How does a protein grip a site where nonpolar side chains lie among charged groups and exposed backbone? That is the problem posed by this phage tail assembly chaperone from Gammaproteobacteria, at a surface formed by helices and a C-terminal loop. Covering nonpolar surface is generally favorable, but polar groups that lose their water need new partners.

Target sequence: MDNITLPTPTTEEIQLMAWTRIRTKRDALMAATDWTQIADSPLSAEKKAEFAQYRQALRDLPQSTANPDDIAWPLKPE

Starting nanobody sequence: EVQLVESGGGLVQPGRSLTLSCAASGFTVSDYTMGWYRQAPGKQRELVAAIRGSRRYLIDSVRGRFTISRDNAKNSIYLQMNSLRPEDTALYYCARFKGYGIFIANVDYWGQGTQVTVSS

Every structure and outcome here is predicted, with no binding measurements involved. Residues are numbered sequentially along each chain, not by an antibody scheme.

At the start, the nanobody's CDR2 meets the target's loop: Arg52 lies against Leu75, Ser54 hydrogen-bonds to Glu78, Arg55 reaches Leu75 and Lys76, and Tyr57 rests on Ala72. In CDR3, Tyr100, Ile102 and Phe103 spread across the helical surface and the loop. Each trial mutates the working design, meaning the best nanobody so far.

## Trial 1: G53R, R55D, G99L

What happens when G53R and G99L enlarge two glycines while R55D reverses a charge? The variant comes out far behind in the prediction, with no reliable placement on the target. Arg55 normally lies against target Leu75 and Lys76 and hydrogen-bonds to the Lys76 backbone, a donor role that aspartate cannot fill. Crowding is also plausible, since the glycines only graze target Glu78 and Gln53 and may lack room to grow.

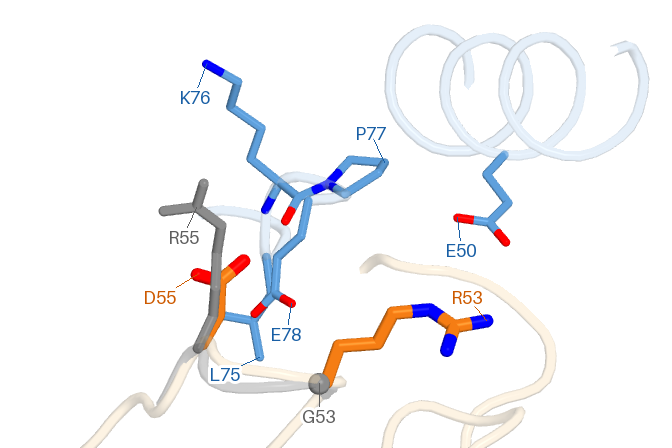
R55D and G53R laid onto the earlier pose, with old side chains gray, new ones orange, and target residues including Leu75, Lys76 and Glu78 blue. Only one of the repeated predictions is pictured each time, with dashes for its possible hydrogen bonds; the text counts only contacts that most of the models share.

## Trial 2: Y100F

Does removing a hydroxyl with Y100F matter? The prediction puts this variant about level with the working design, which stays unchanged. Phenylalanine sits against target Glu50, Gln53, Tyr54 and Pro77 just as tyrosine does, suggesting that the ring does the work here.

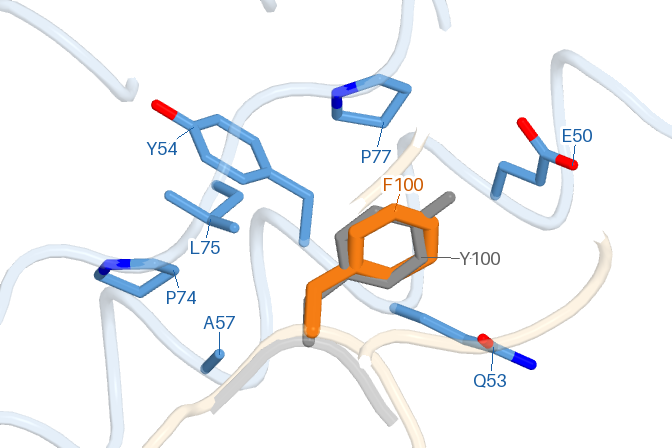
Y100F among target Glu50, Gln53, Tyr54 and Pro77.

## Trial 3: R52M

Can methionine stand in for arginine through R52M? It comes out far behind, and the modelled complex becomes uncertain. Arg52 rests against target Leu75, a neighbor that ought to suit methionine too, so this contact does not explain the result. Arginine's charge or its influence on CDR2 shape may matter.

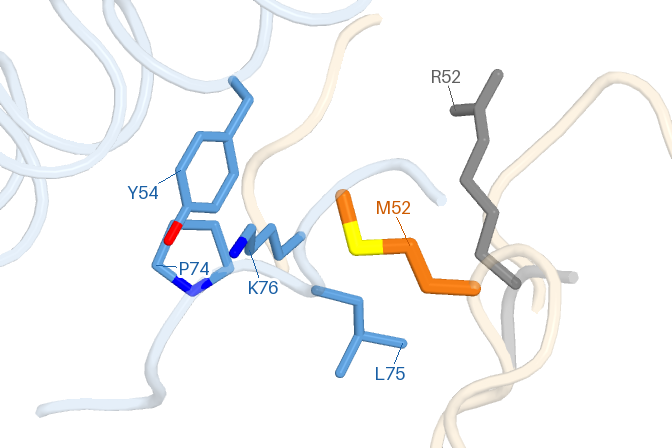
R52M laid onto the earlier pose, near target Pro74, Leu75 and Lys76.

## Trial 4: R55I, G99S, Y100L

How do R55I, G99S and Y100L fare together? They come out behind in the prediction, without a dependable structure. Isoleucine cannot reproduce the side-chain hydrogen bond from Arg55 to target Lys76, and leucine offers no flat ring to target Tyr54 and Pro77. Either loss could contribute, as could the added serine.

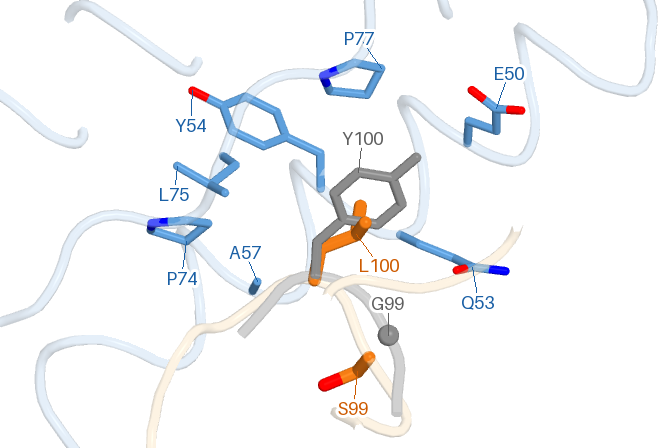
Y100L and G99S laid onto the earlier pose, beside target Gln53, Tyr54 and Pro77.

## Trial 5: R56S, Y100W, F103P

What follows from combining R56S, Y100W and F103P? The variant falls far behind, and its position on the target is unresolved. Arg56 only brushes target Leu75, so suspicion falls more on CDR3. Tryptophan needs more room than Tyr100, while proline restricts the backbone and removes the ring that meets target Leu61 and Ile71.

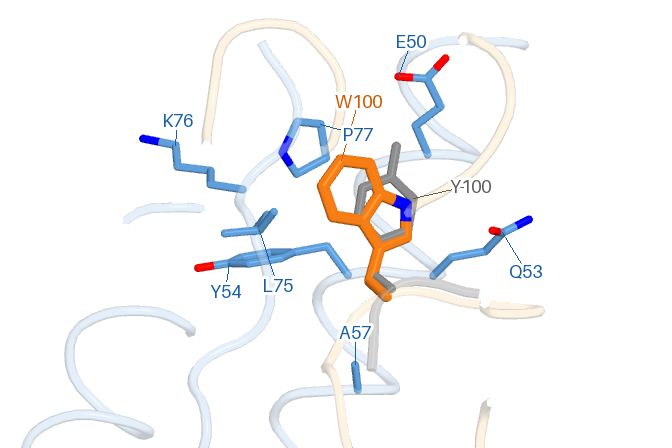
Y100W laid onto the earlier pose, among target Glu50, Gln53, Tyr54 and Pro77.

## Trial 6: A50F, G53R, Y100F

How does Y100F do alongside A50F and G53R? This combination comes out far behind, with no trustworthy pose. Since Y100F alone changes little, the CDR2 mutations are the likelier cause. Nanobody Ala50 and Gly53 lightly touch target Leu75 and Glu78, respectively, and bulky replacements may crowd the interface or distort CDR2.

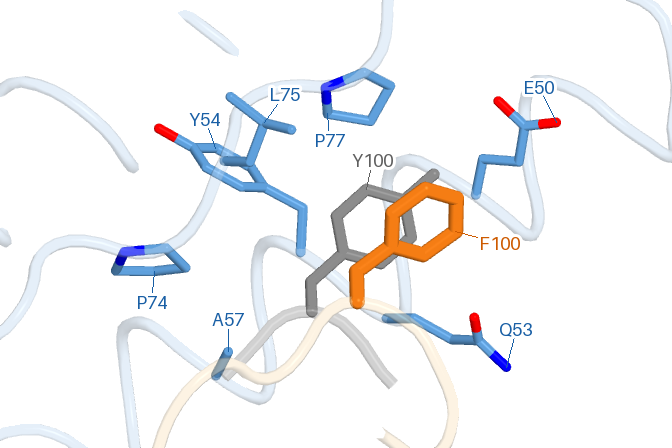
Y100F beside target Gln53, Tyr54, Leu75 and Pro77.

## Trial 7: S54G

What does removing a small side chain with S54G do? The variant comes out behind in the prediction and cannot be placed with confidence. Ser54 hydrogen-bonds to target Glu78 through both its backbone and its hydroxyl, an arrangement well suited to a carboxylate. Glycine lacks the hydroxyl and adds flexibility, which probably loosens this anchor.

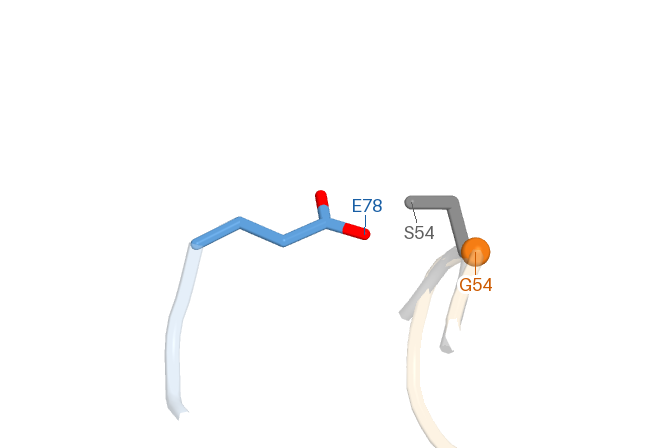
S54G next to target Glu78.

## Trial 8: R52K, G99S, Y100G

Where do R52K, G99S and Y100G leave the nanobody? It ends up far behind, with no clear docking arrangement. Lysine keeps the charge of Arg52, but glycine removes the entire ring that lies against target Glu50, Gln53, Tyr54 and Pro77. That is an obvious candidate, though this trial cannot separate the three mutations.

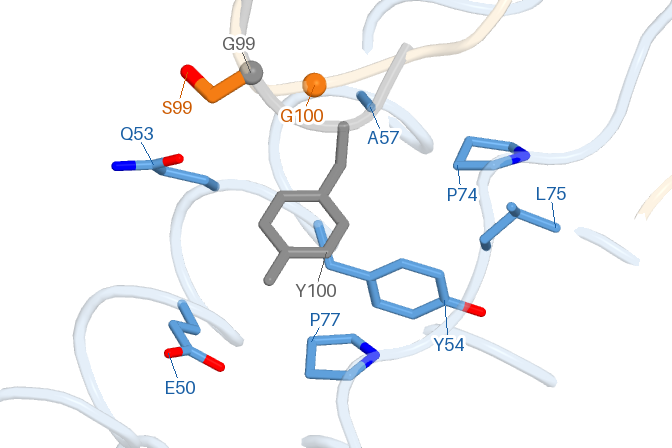
Y100G and G99S laid onto the earlier pose, near target Glu50, Gln53, Tyr54 and Pro77.

## Trial 9: S54K, Y57W, F103Y

What if S54K, Y57W and F103Y each enlarge a contacting side chain? The variant comes out behind, and its contacts are too uncertain to read. Lysine gives up the serine hydroxyl that bonds to target Glu78, tryptophan adds bulk by target Ala72, and tyrosine brings a polar group toward target Leu61 and Ile71. Any attraction between lysine and glutamate appears insufficient to compensate.

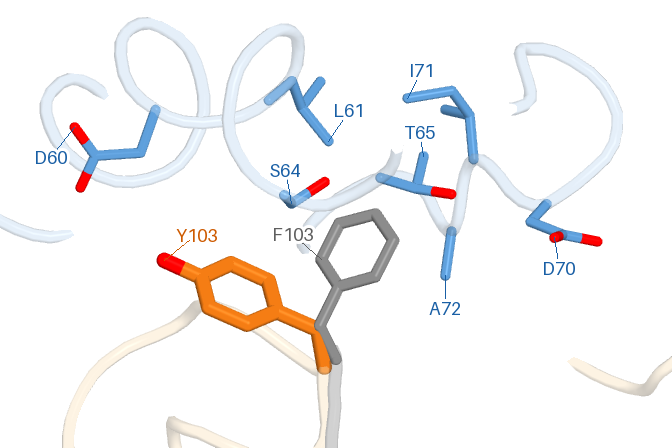
F103Y near target Leu61, Ser64, Thr65 and Ile71.

## Trial 10: G53V, S54I, F103L

Do the aliphatic replacements G53V, S54I and F103L suit this site? Together they come out far behind in the prediction, lacking a settled pose. Valine and isoleucine put branched, nonpolar groups beside target Glu78 and remove its hydroxyl partner. Leucine simultaneously replaces the ring by target Leu61 and Ile71, so the individual effects are entangled.

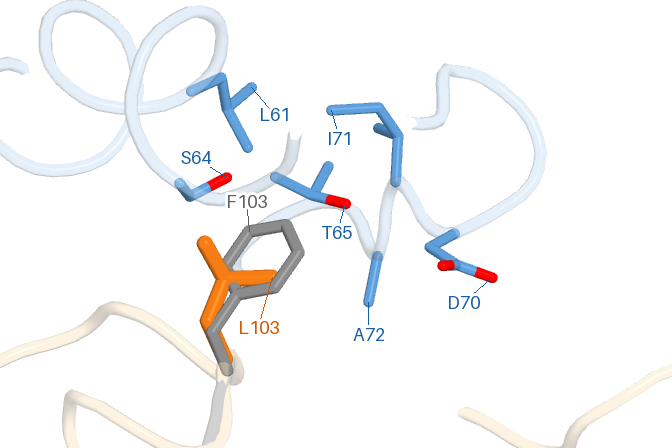
F103L laid onto the earlier pose, near target Leu61, Ser64, Thr65 and Ile71.

## Trial 11: F103L

What does F103L do by itself? It comes out far ahead in the prediction and is carried forward into the working design. Phenylalanine meets target Leu61, Ser64, Thr65 and Ile71, whereas leucine keeps Leu61 and Ile71 and exchanges the polar pair for Ala72.

Elsewhere, nanobody Tyr100 gains a backbone-to-backbone hydrogen bond with target Leu75, and nanobody Ile102 now rests against that same residue. The smaller side chain seems to let CDR3 settle more snugly along the target's loop. This also points to the CDR2 mutations as the trouble in trial 10.

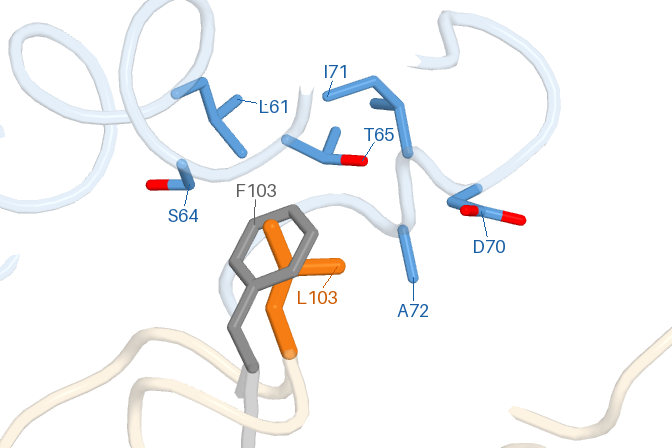
F103L among target Leu61, Ser64, Thr65, Ile71 and Ala72.

## Trial 12: S54T, Y100P, L103F

What happens when S54T and Y100P accompany the reversal L103F? The variant lands far behind the new working design, with no reliable complex. Restoring phenylalanine undoes the preceding gain. Proline probably adds to the cost, since it has neither an aromatic ring nor a backbone NH at a position that hydrogen-bonds with target Leu75. Threonine's own effect cannot be told apart.

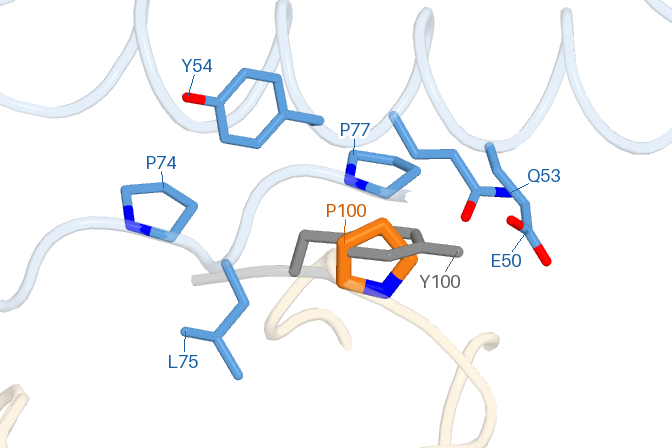
Y100P beside target Gln53, Tyr54, Leu75 and Pro77.

## Trial 13: L103K

Can the long side chain introduced by L103K take over from leucine? The prediction places it far behind and leaves its pose in doubt. Leu103 sits among target Leu61, Ile71 and Ala72, none of which offers a countercharge. Stripping water from lysine's charged tip there is likely to be costly.

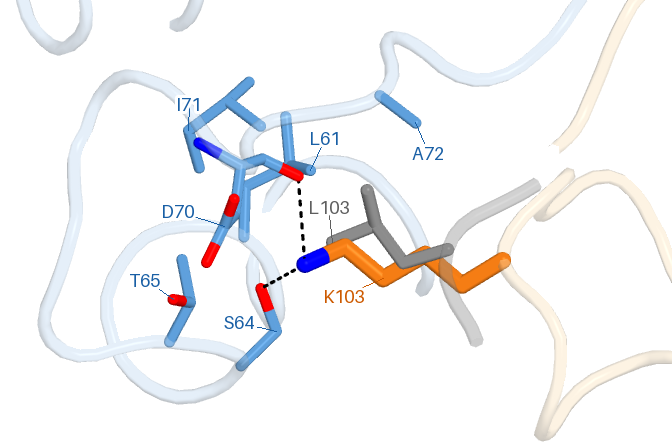
L103K near target Leu61, Asp70, Ile71 and Ala72.

## Trial 14: L103G

What if L103G shrinks this position further? Glycine comes out far behind. It loses target Leu61 and Ile71 and only skims Ala72. The effect reaches CDR2, where Arg55 no longer rests on target Leu75 and Tyr57 leaves target Ala72. Position 103 apparently needs enough nonpolar bulk to seat the wider interface.

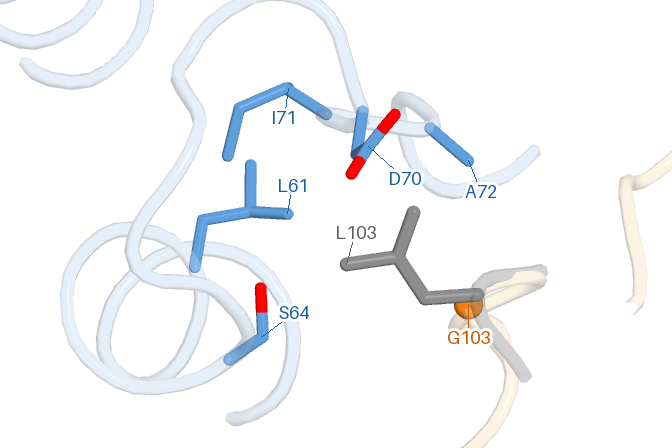
L103G with target Leu61, Ile71 and Ala72.

## Trial 15: Y57H, Y100F, I104A

How does trimming three side chains with Y57H, Y100F and I104A turn out? The variant comes out ahead in the prediction, and all three mutations join the working design. Phe100 keeps tyrosine's contacts, including the backbone hydrogen bond, and also nestles against target Leu75. His57 only grazes target Ala72 and Leu75, where tyrosine lay against Ala72. Position 104 has no consistent target contact before or after.

No single mutation can take the credit. Y100F alone is about level in trial 2, so the gain may come from its companions or from its new setting beside Leu103.

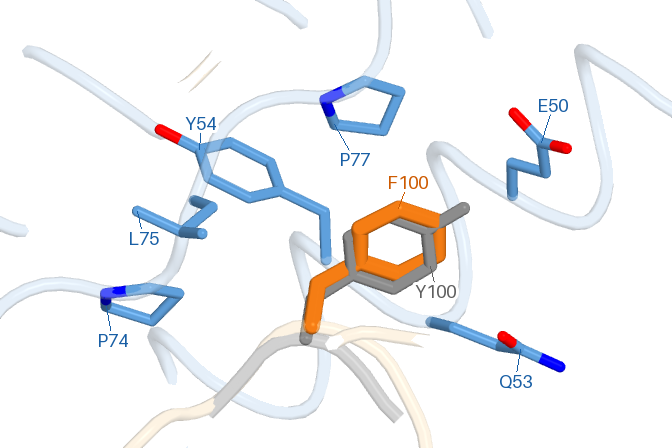
Y100F among target Glu50, Gln53, Tyr54, Leu75 and Pro77.

## Trial 16: F100W

Does the larger ring of F100W suit this position? Tryptophan comes out far behind, with no convincing placement. Phe100 fits among target Glu50, Gln53, Tyr54, Leu75 and Pro77 while its backbone bonds to Leu75. A fused double ring is probably too large for a space that accepts phenylalanine or tyrosine.

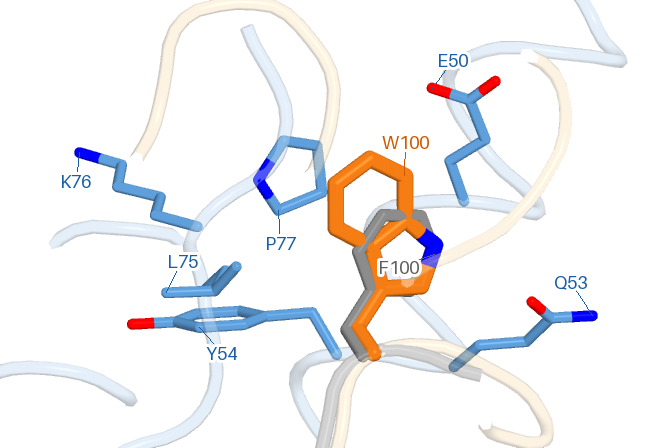
F100W beside target Gln53, Tyr54, Leu75 and Pro77.

## Trial 17: G53R, R55L, I102V

What comes of moving an arginine with G53R and R55L while adding I102V? The result is far behind in the prediction, and the pose is uncertain. Leucine cannot make the side-chain hydrogen bond to target Lys76, and valine has less reach toward target Ala72, Trp73 and Leu75. Every variant containing G53R has fallen far behind, despite nearby target Glu78, but none tests it alone.

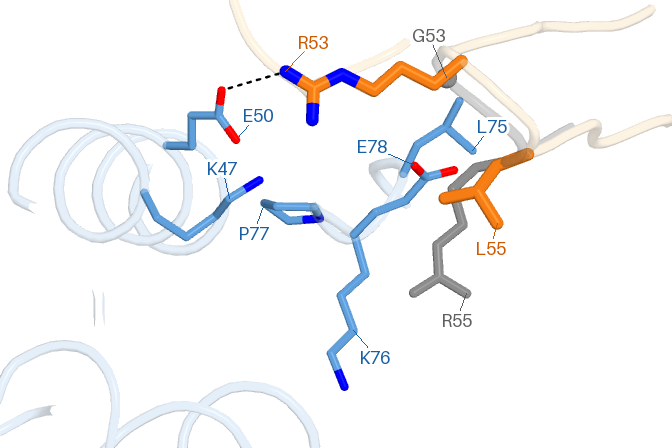
R55L and G53R near target Leu75, Lys76 and Glu78.

## Trial 18: R55S

Can a short hydrogen-bond donor serve through R55S? It comes out behind, so the working design keeps arginine. Serine preserves the bond to the backbone of target Lys76 but no longer lies against target Leu75. Nanobody Arg52 picks up contact with Leu75, while nanobody Leu103 loses target Leu61. Arginine's long stem therefore seems to contribute something beyond the hydrogen bond.

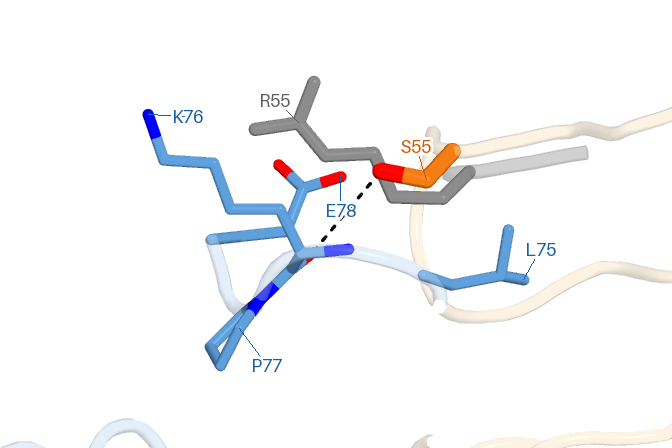
R55S beside target Leu75, Lys76, Pro77 and Glu78.

## What this target wants

The best design overall is that of trial 15. It carries Y57H, Y100F, F103L and I104A and comes out far ahead of the start, with a confidently predicted interface.

Final sequence: EVQLVESGGGLVQPGRSLTLSCAASGFTVSDYTMGWYRQAPGKQRELVAAIRGSRRHLIDSVRGRFTISRDNAKNSIYLQMNSLRPEDTALYYCARFKGFGILAANVDYWGQGTQVTVSS

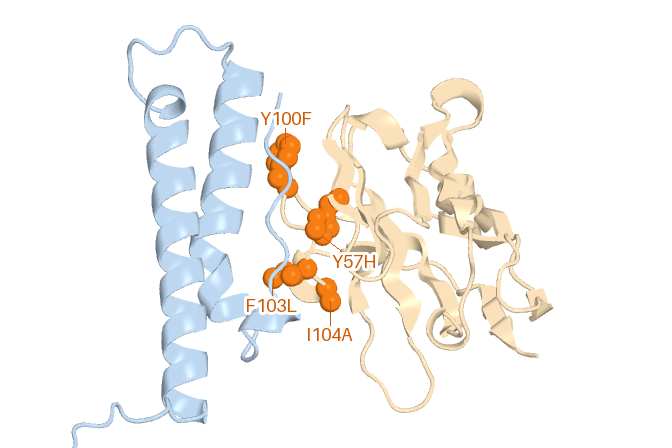
The whole final complex, with the target pale blue, the nanobody pale orange, and the side chains that differ from the start as orange spheres.

The predictions favor a closely fitted, nonpolar CDR3. Position 100 does best with a single aromatic ring against target Glu50, Gln53, Tyr54 and Pro77, and a backbone free to hydrogen-bond with target Leu75. Ile102 covers target Ala72, Trp73 and Leu75, though it is never varied alone. The clearest preference is for leucine at 103, against target Leu61, Ile71 and Ala72, where phenylalanine, lysine and glycine all trail by a wide margin.

In CDR2, the predictions favor polar anchors: Ser54 bonding to target Glu78, and Arg55 lying along target Leu75 while bonding to the backbone of target Lys76. They also favor arginine over methionine at 52, for reasons the contacts leave open.

The predictions argue against tryptophan at 100, removing the side chain at 54, and shortening Arg55 to serine. Enlarging Gly53 or Gly99 and putting proline at 100 or 103 also look unfavorable, although that evidence comes only from combined mutations.